# Substitutions in an antibody Fv against a HicB-like antitoxin

The target was a bacterial HicB-like antitoxin domain-containing protein: MVKKLEKKVYQYTAVFEESSKNGGFTAIIPALPGCISEGDSFEEAVANIQEAASLYLETMKNTKPEDQSVIVAPVKVRV

Starting Fv, numbered sequentially along each chain: VH: EVTLKESGPALVKPTQTLTLTCTFSGFSLSTSRVDVGWIRQPPGKALEWLANIYPSDRKRYNPSLKNRLTISKDTSKNQVVLTMTNMDPVDTATYYCARLLTAYFLVWGQGTMVTVSS VL: DIQMTQSPSSLSASVGDRVTITCLASEDNSYGFAWYQQKPGKAPKLLIYAATELLSGVPSRFSGSGSGTDYTLTISSLQPEDFATYYCQQYSGRLWTFGGGTKVEIK

All structures and binding effects described here were predicted by computation rather than measured at the bench.

## Heavy-chain L101V/T102S

In the starting Fv, our first template, heavy-chain Leu101 lay against target Tyr56, Thr59 and Met60. Its CDR-H3 neighbor Thr102 hydrogen-bonded to the target's Gly34 backbone and touched Cys35, Ala52 and Tyr56. Given L101V/T102S, the binder was predicted to bind about as well, and the template stood.

Val101 touched target Leu55 and Met60, while Ser102 bonded to the Gly34 and Ile36 backbones. The added hydrogen bond may have offset lost packing.

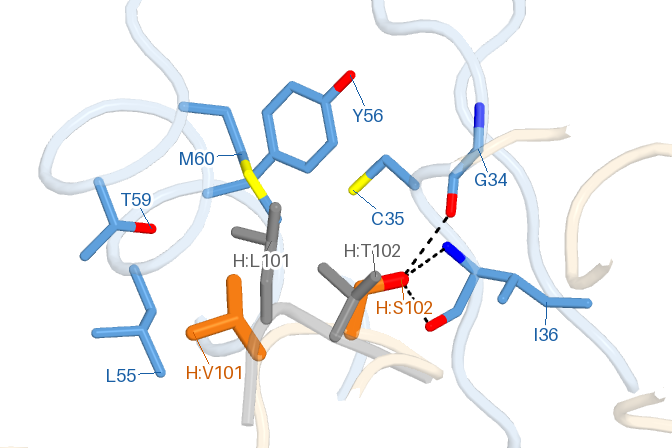
Heavy-chain L101V/T102S near target Gly34, Ile36 and Met60, with old side chains gray, new ones orange and target residues blue. Here and below, any dashes link polar atoms that lie close in one sampled model; the text follows the consensus of the predictions, so the two can differ.

## Light-chain N29A/Y49V

Light-chain Asn29 grazed target Ile36, and framework Tyr49 rested on target Met60. With N29A/Y49V engineered in, the target was expected to find the Fv a looser partner.

Ala29 made no lasting contact, and Val49 still reached Met60. However, the Fv shifted, and heavy-chain Tyr104 lost its hydrogen bond to target Gly34. The original pair may have helped set the docking angle.

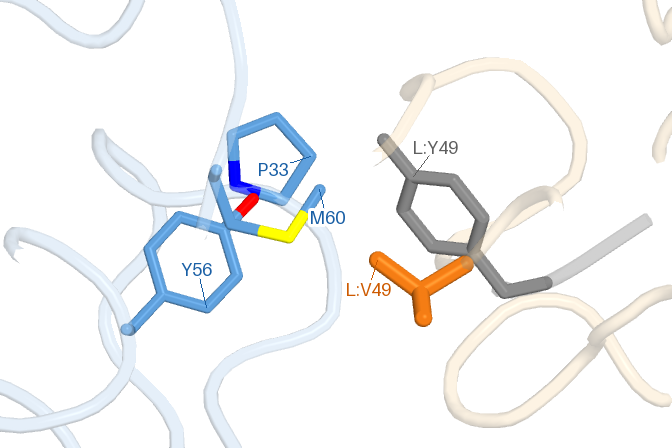
Light-chain Y49V beside target Pro33, Tyr56 and Met60.

## Heavy-chain R99Y and light-chain Y49W

Heavy-chain R99Y replaced an arginine that brushed target Thr59, and light-chain Y49W enlarged the ring on target Met60. In simulations, this variant was predicted to bind less favorably than the template.

It could not be placed reliably on the target, so no contacts explained the loss.

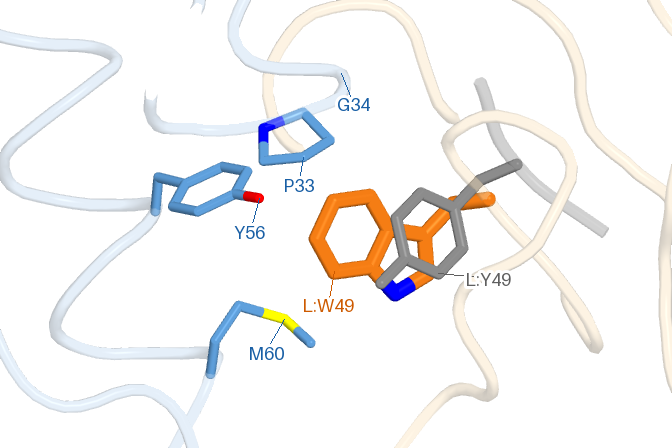
Light-chain Y49W with target Pro33, Gly34, Tyr56 and Met60.

## Heavy-chain D35S and light-chain Y31Q

Heavy-chain Asp35 scarcely reached target Leu55, while light-chain Tyr31 in CDR-L1 covered target Ile28 and Gly34. Once the binder acquired D35S/Y31Q, the modelled complex was more stable, and this design became the template.

Ser35 remained marginal, and Gln31 kept only the Ile28 contact, so the contacts offered little explanation. Removing a carboxylate near a hydrophobic surface may have lowered the cost of shedding water, but neither substitution was tested alone.

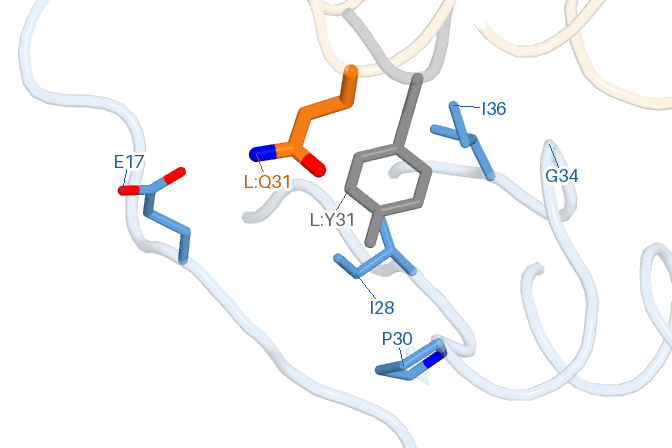
Light-chain Y31Q near target Ile28, Gly34 and Ile36.

## Heavy-chain R33Y and light-chain E53I

Heavy-chain Arg33 engaged a target helix, hydrogen-bonding to Ser54, leaning on Leu55 and pairing with Glu58. Light-chain Glu53 sat against target Pro33. By prediction, R33Y/E53I made little difference to binding, and it was not kept.

Tyr33 lay over Ser54 and Leu55, and Ile53 still met Pro33, although heavy-chain Leu101 and light-chain Tyr49 left target Met60. Aromatic packing perhaps compensated for the arginine's polar bonds.

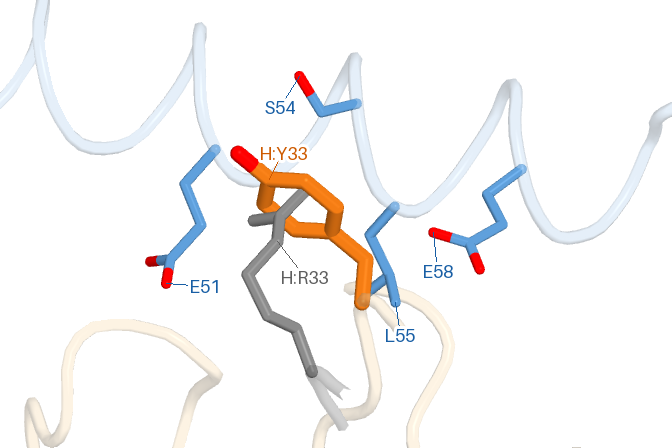
Heavy-chain R33Y with target Ser54, Leu55 and Glu58.

## Heavy-chain P55A and light-chain Y91H

Heavy-chain Pro55 in CDR-H2 nestled against target Glu51 and Leu55, and light-chain Tyr91 against target Ile36. Given P55A/Y91H, the binder was predicted to bind far worse.

No dependable binding orientation emerged. Alanine could have loosened a loop that proline restrained, and histidine might have suited Ile36 poorly, but both ideas were conjecture.

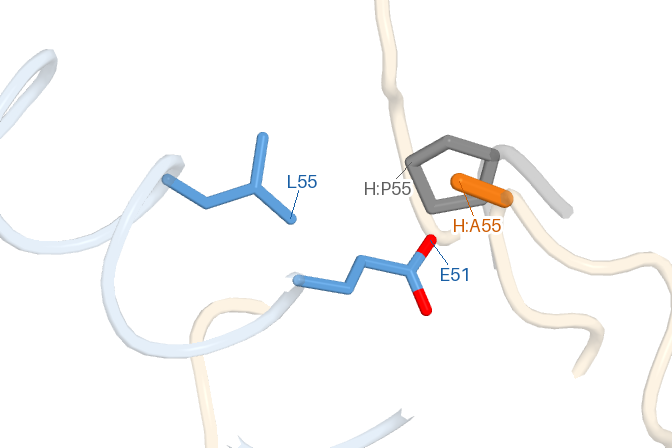
Heavy-chain P55A beside target Glu51 and Leu55.

## Light-chain Y49M/R94H

Light-chain Tyr49 touched target Met60, while Arg94 in CDR-L3 formed salt bridges with target Glu38 and Asp40 and bonded to the Gly39 backbone. With Y49M/R94H built in, the Fv was a far looser predicted partner.

Met49 touched target Tyr56 and Met60, but His94 managed only a hydrogen bond to Glu38. The Fv moved, and heavy-chain Arg33 lost its helix contacts. A short, mostly neutral histidine probably could not span the acidic pair.

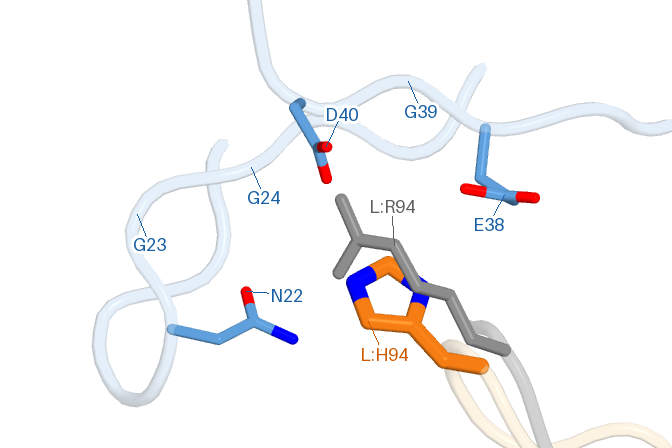
Light-chain R94H near target Glu38, Gly39 and Asp40.

## Heavy-chain R33E/S56T

Heavy-chain R33E/S56T reversed the charge facing target Glu58 and added a methyl group to Ser56, which made a backbone hydrogen bond with target Glu51. In simulations, the variant was predicted to bind far less favorably than the template.

Thr56 kept that bond, whereas Glu33 lost Ser54 and Glu58 and only skimmed Leu55 on the target. Since neutral tyrosine had been tolerated here, repulsion from the acidic helix seemed a likelier cause than the missing salt bridge alone.

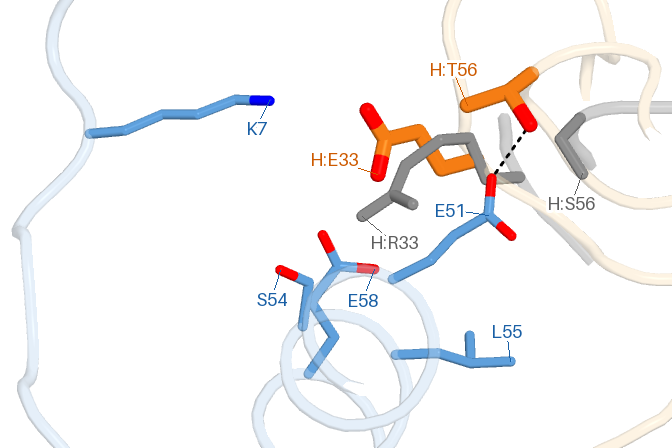
Heavy-chain R33E/S56T with target Glu51, Ser54, Leu55 and Glu58.

## Heavy-chain P55A and light-chain E53D

Heavy-chain P55A again removed the proline against target Glu51 and Leu55, while light-chain E53D shortened the side chain on target Pro33. With both acquired, the computed complex was far less stable.

The placement was again unreliable. Two large losses sharing P55A cast suspicion on it, without excluding the accompanying substitutions.

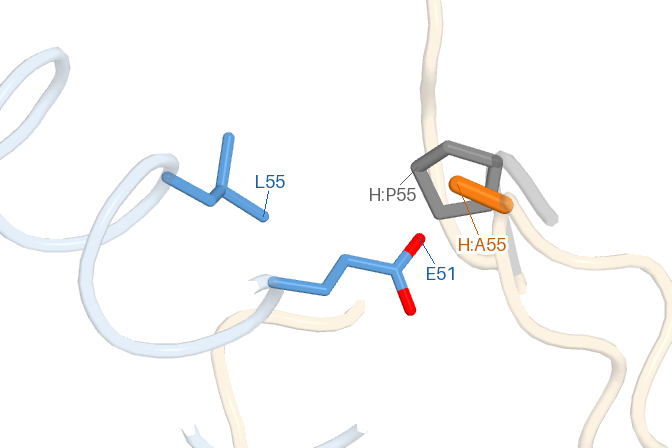
Heavy-chain P55A with target Glu51 and Leu55.

## Heavy-chain R58I and light-chain E53R

Heavy-chain Arg58 paired with target Glu38 and hydrogen-bonded to target Asn48, and light-chain Glu53 bordered target Pro33. R58I/E53R made predicted binding far worse.

The model gave no trustworthy geometry. Isoleucine could supply neither of the arginine's polar interactions, a plausible cost, though the light-chain charge reversal may also have mattered.

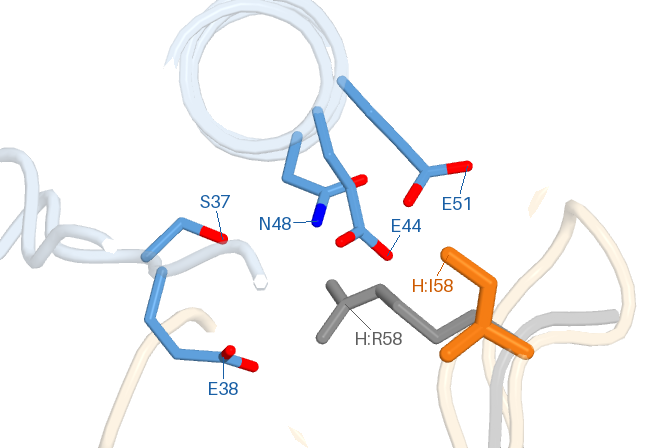
Heavy-chain R58I, laid onto the template's pose, near target Glu38 and Asn48.

## Light-chain Y91W/R94Q

Light-chain Y91W/R94Q enlarged the ring on target Ile36 and neutralized the residue bridging target Glu38 and Asp40. Given this pair, the binder was expected to bind worse.

Trp91 spread across target Ile36, Ser37 and Glu38, but Gln94 only brushed Asn22 and Glu38. Heavy-chain Arg33 and Arg58 also lost polar contacts. Broader packing apparently did not repay the lost salt bridges.

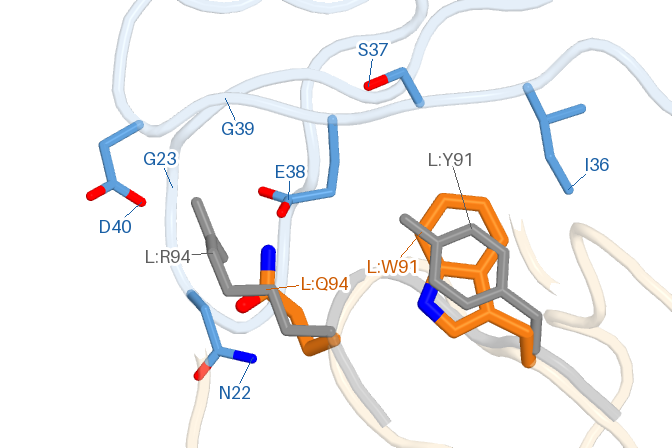
Light-chain Y91W/R94Q along target Ile36, Ser37, Glu38 and Asp40.

## Heavy-chain A103V/Y104F

Heavy-chain Ala103 had no persistent target contact, and Tyr104 lay over target Gly34. With A103V/Y104F engineered in, the target was predicted to find the Fv a tighter partner, and this became the template.

Val103 reached target Ile36, while Phe104 stayed on Gly34. Heavy-chain Thr102 regained target Tyr56, and light-chain Gly93 made a backbone hydrogen bond with target Asn22. Valine probably filled a hydrophobic gap, and the tyrosine hydroxyl appeared dispensable, though their effects were not separated.

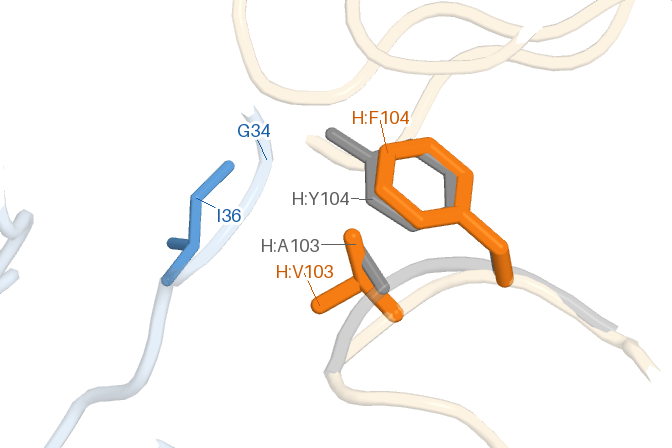
Heavy-chain A103V/Y104F beside target Gly34 and Ile36.

## Heavy-chain T102S and light-chain Q31G

Heavy-chain Thr102 and light-chain Gln31 now both bonded to the target's Gly34 backbone, the former also touching Cys35 and Tyr56, the latter Ile36. In simulations, the T102S/Q31G variant was predicted to bind about as favorably as the template, which was retained.

Ser102 again bonded to the Gly34 and Ile36 backbones, while Gly31 hardly reached either residue. Serine's extra bond may once more have balanced the lost contacts.

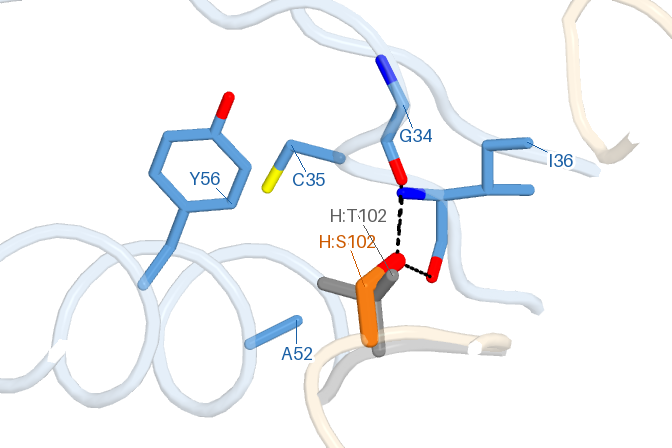
Heavy-chain T102S among target Gly34, Cys35, Ile36 and Tyr56.

## Heavy-chain T102I/F104S

Heavy-chain T102I/F104S removed both the threonine bonded to target Gly34 and the ring covering that glycine. After these substitutions, the modelled complex was less stable.

Ile102 touched target Ala52, Leu55 and Tyr56 but made no hydrogen bond, and Ser104 fell out of contact. Heavy-chain Arg58 and Arg60 also lost their salt bridges to target Glu38. The accessible backbone at Gly34 seemed to favor a polar partner and a flat cover.

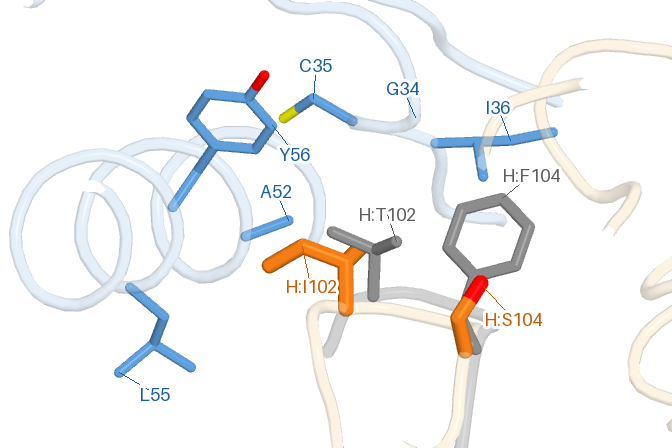
Heavy-chain T102I/F104S near target Gly34, Ala52, Leu55 and Tyr56.

## Heavy-chain R33Q/R58E

Heavy-chain Arg33 and Arg58 paired with target Glu58 and Glu38, respectively. By computation, R33Q/R58E made the Fv bind worse.

Gln33 merely grazed target Glu51. The new heavy-chain glutamate hydrogen-bonded to target Asn48 and the Asp40 backbone, but sat close to the carboxylates of Asp40 and Glu44. Repulsion and lost salt bridges probably outweighed those bonds.

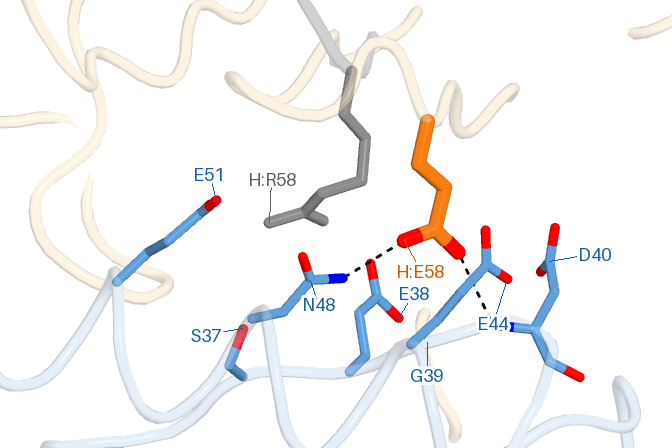
Heavy-chain R58E among target Glu38, Asp40, Glu44 and Asn48.

## Heavy-chain L101R and light-chain R94K

Heavy-chain Leu101 rested on target Tyr56, Thr59 and Met60, and light-chain Arg94 held target Glu38, Gly39 and Asp40. Given L101R/R94K, the binder was predicted to bind worse.

Arg101 hydrogen-bonded to Thr59 but left Met60. Lys94 still touched Glu38 but formed a salt bridge only with Asp40, and heavy-chain Arg58 and Arg60 also lost their Glu38 bridges. Lysine may have lacked the guanidinium's breadth, or the leucine site may have resisted a charge.

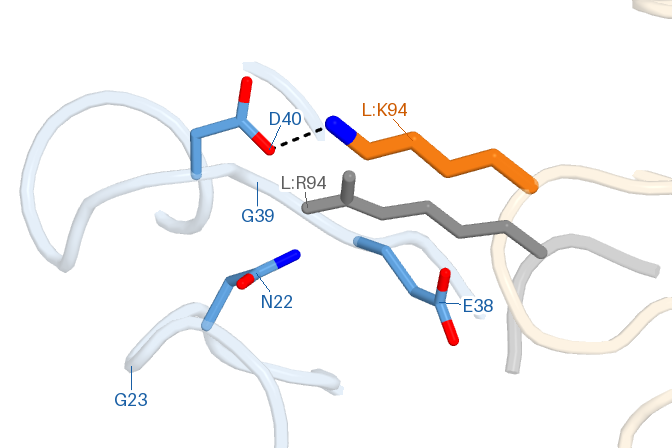
Light-chain R94K beside target Glu38, Gly39 and Asp40.

## Heavy-chain F105L and light-chain G93D

Heavy-chain Phe105 made no sustained target contact, and light-chain Gly93 bonded through its backbone to target Asn22. With F105L/G93D introduced, the Fv was a tighter predicted partner and became the template.

Asp93 hydrogen-bonded to target Ser19 and Asn22, plausibly outweighing contacts lost by heavy-chain Pro55 and Ser56. Leu105 stayed clear of the target but could have helped by adjusting CDR-H3.

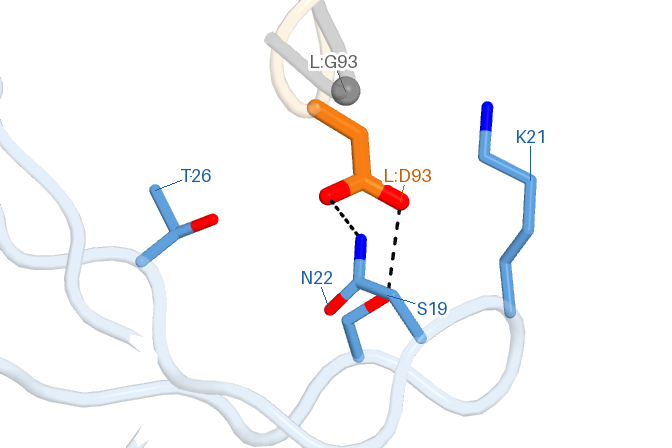
Light-chain G93D near target Ser19, Lys21 and Asn22.

## Heavy-chain P55K/F104L

Heavy-chain Pro55 now touched only target Glu51, and Phe104 covered target Gly34. In simulations, the P55K/F104L variant was predicted to bind far less favorably than the template.

Lys55 lay against Glu51 without forming a salt bridge, and Leu104 left Gly34 to skim target Met60. Heavy-chain Arg33 and Arg60 lost bridges to target Glu58 and Asp40, respectively. Losing the proline's rigidity, the flat ring, or both probably disturbed the wider interface.

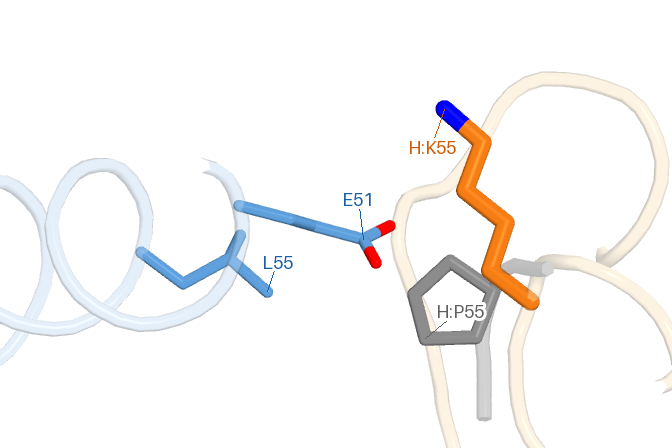
Heavy-chain P55K beside target Glu51 and Leu55.

## Heavy-chain D35S/A103V/Y104F/F105L and light-chain Y31Q/G93D

The best design carried these six substitutions. Its interface was confidently modelled, and it was predicted to bind far better than the starting Fv.

Final sequence: VH: EVTLKESGPALVKPTQTLTLTCTFSGFSLSTSRVSVGWIRQPPGKALEWLANIYPSDRKRYNPSLKNRLTISKDTSKNQVVLTMTNMDPVDTATYYCARLLTVFLLVWGQGTMVTVSS VL: DIQMTQSPSSLSASVGDRVTITCLASEDNSQGFAWYQQKPGKAPKLLIYAATELLSGVPSRFSGSGSGTDYTLTISSLQPEDFATYYCQQYSDRLWTFGGGTKVEIK

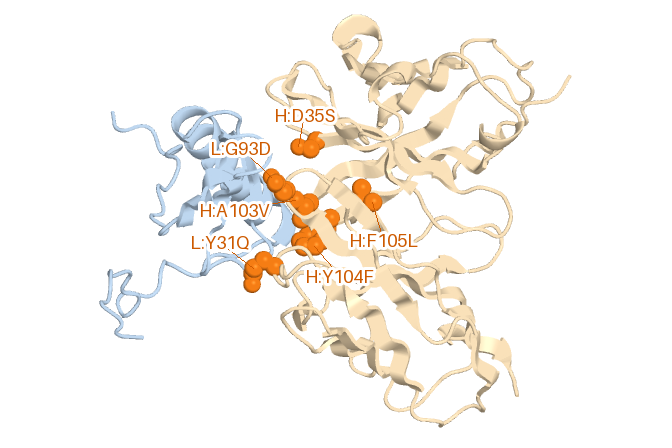
The final complex, with the target pale blue, the binder pale orange and side chains that differ from the start as orange spheres.

Around target Gly34 and Ile36, the predictions favored a small hydroxyl side chain at heavy-chain 102, a compact hydrophobe at 103 and an aromatic ring at 104. Heavy-chain 101 suited an aliphatic residue against the target helix near Met60, and light-chain 93 suited an aspartate facing target Ser19 and Asn22.

For target Glu38 and Asp40, they favored arginines at light-chain 94 and heavy-chain 58, supported by heavy-chain Arg60, which was never varied. Heavy-chain 33 accepted arginine or tyrosine over target Leu55.

They disfavored acidic residues at heavy-chain 33 and 58, and every design that replaced heavy-chain Pro55 or light-chain Tyr49, Tyr91 or Arg94. Because substitutions always came in pairs, each preference remained an inference, but the predictions pointed toward keeping those residues and adding contacts beside them.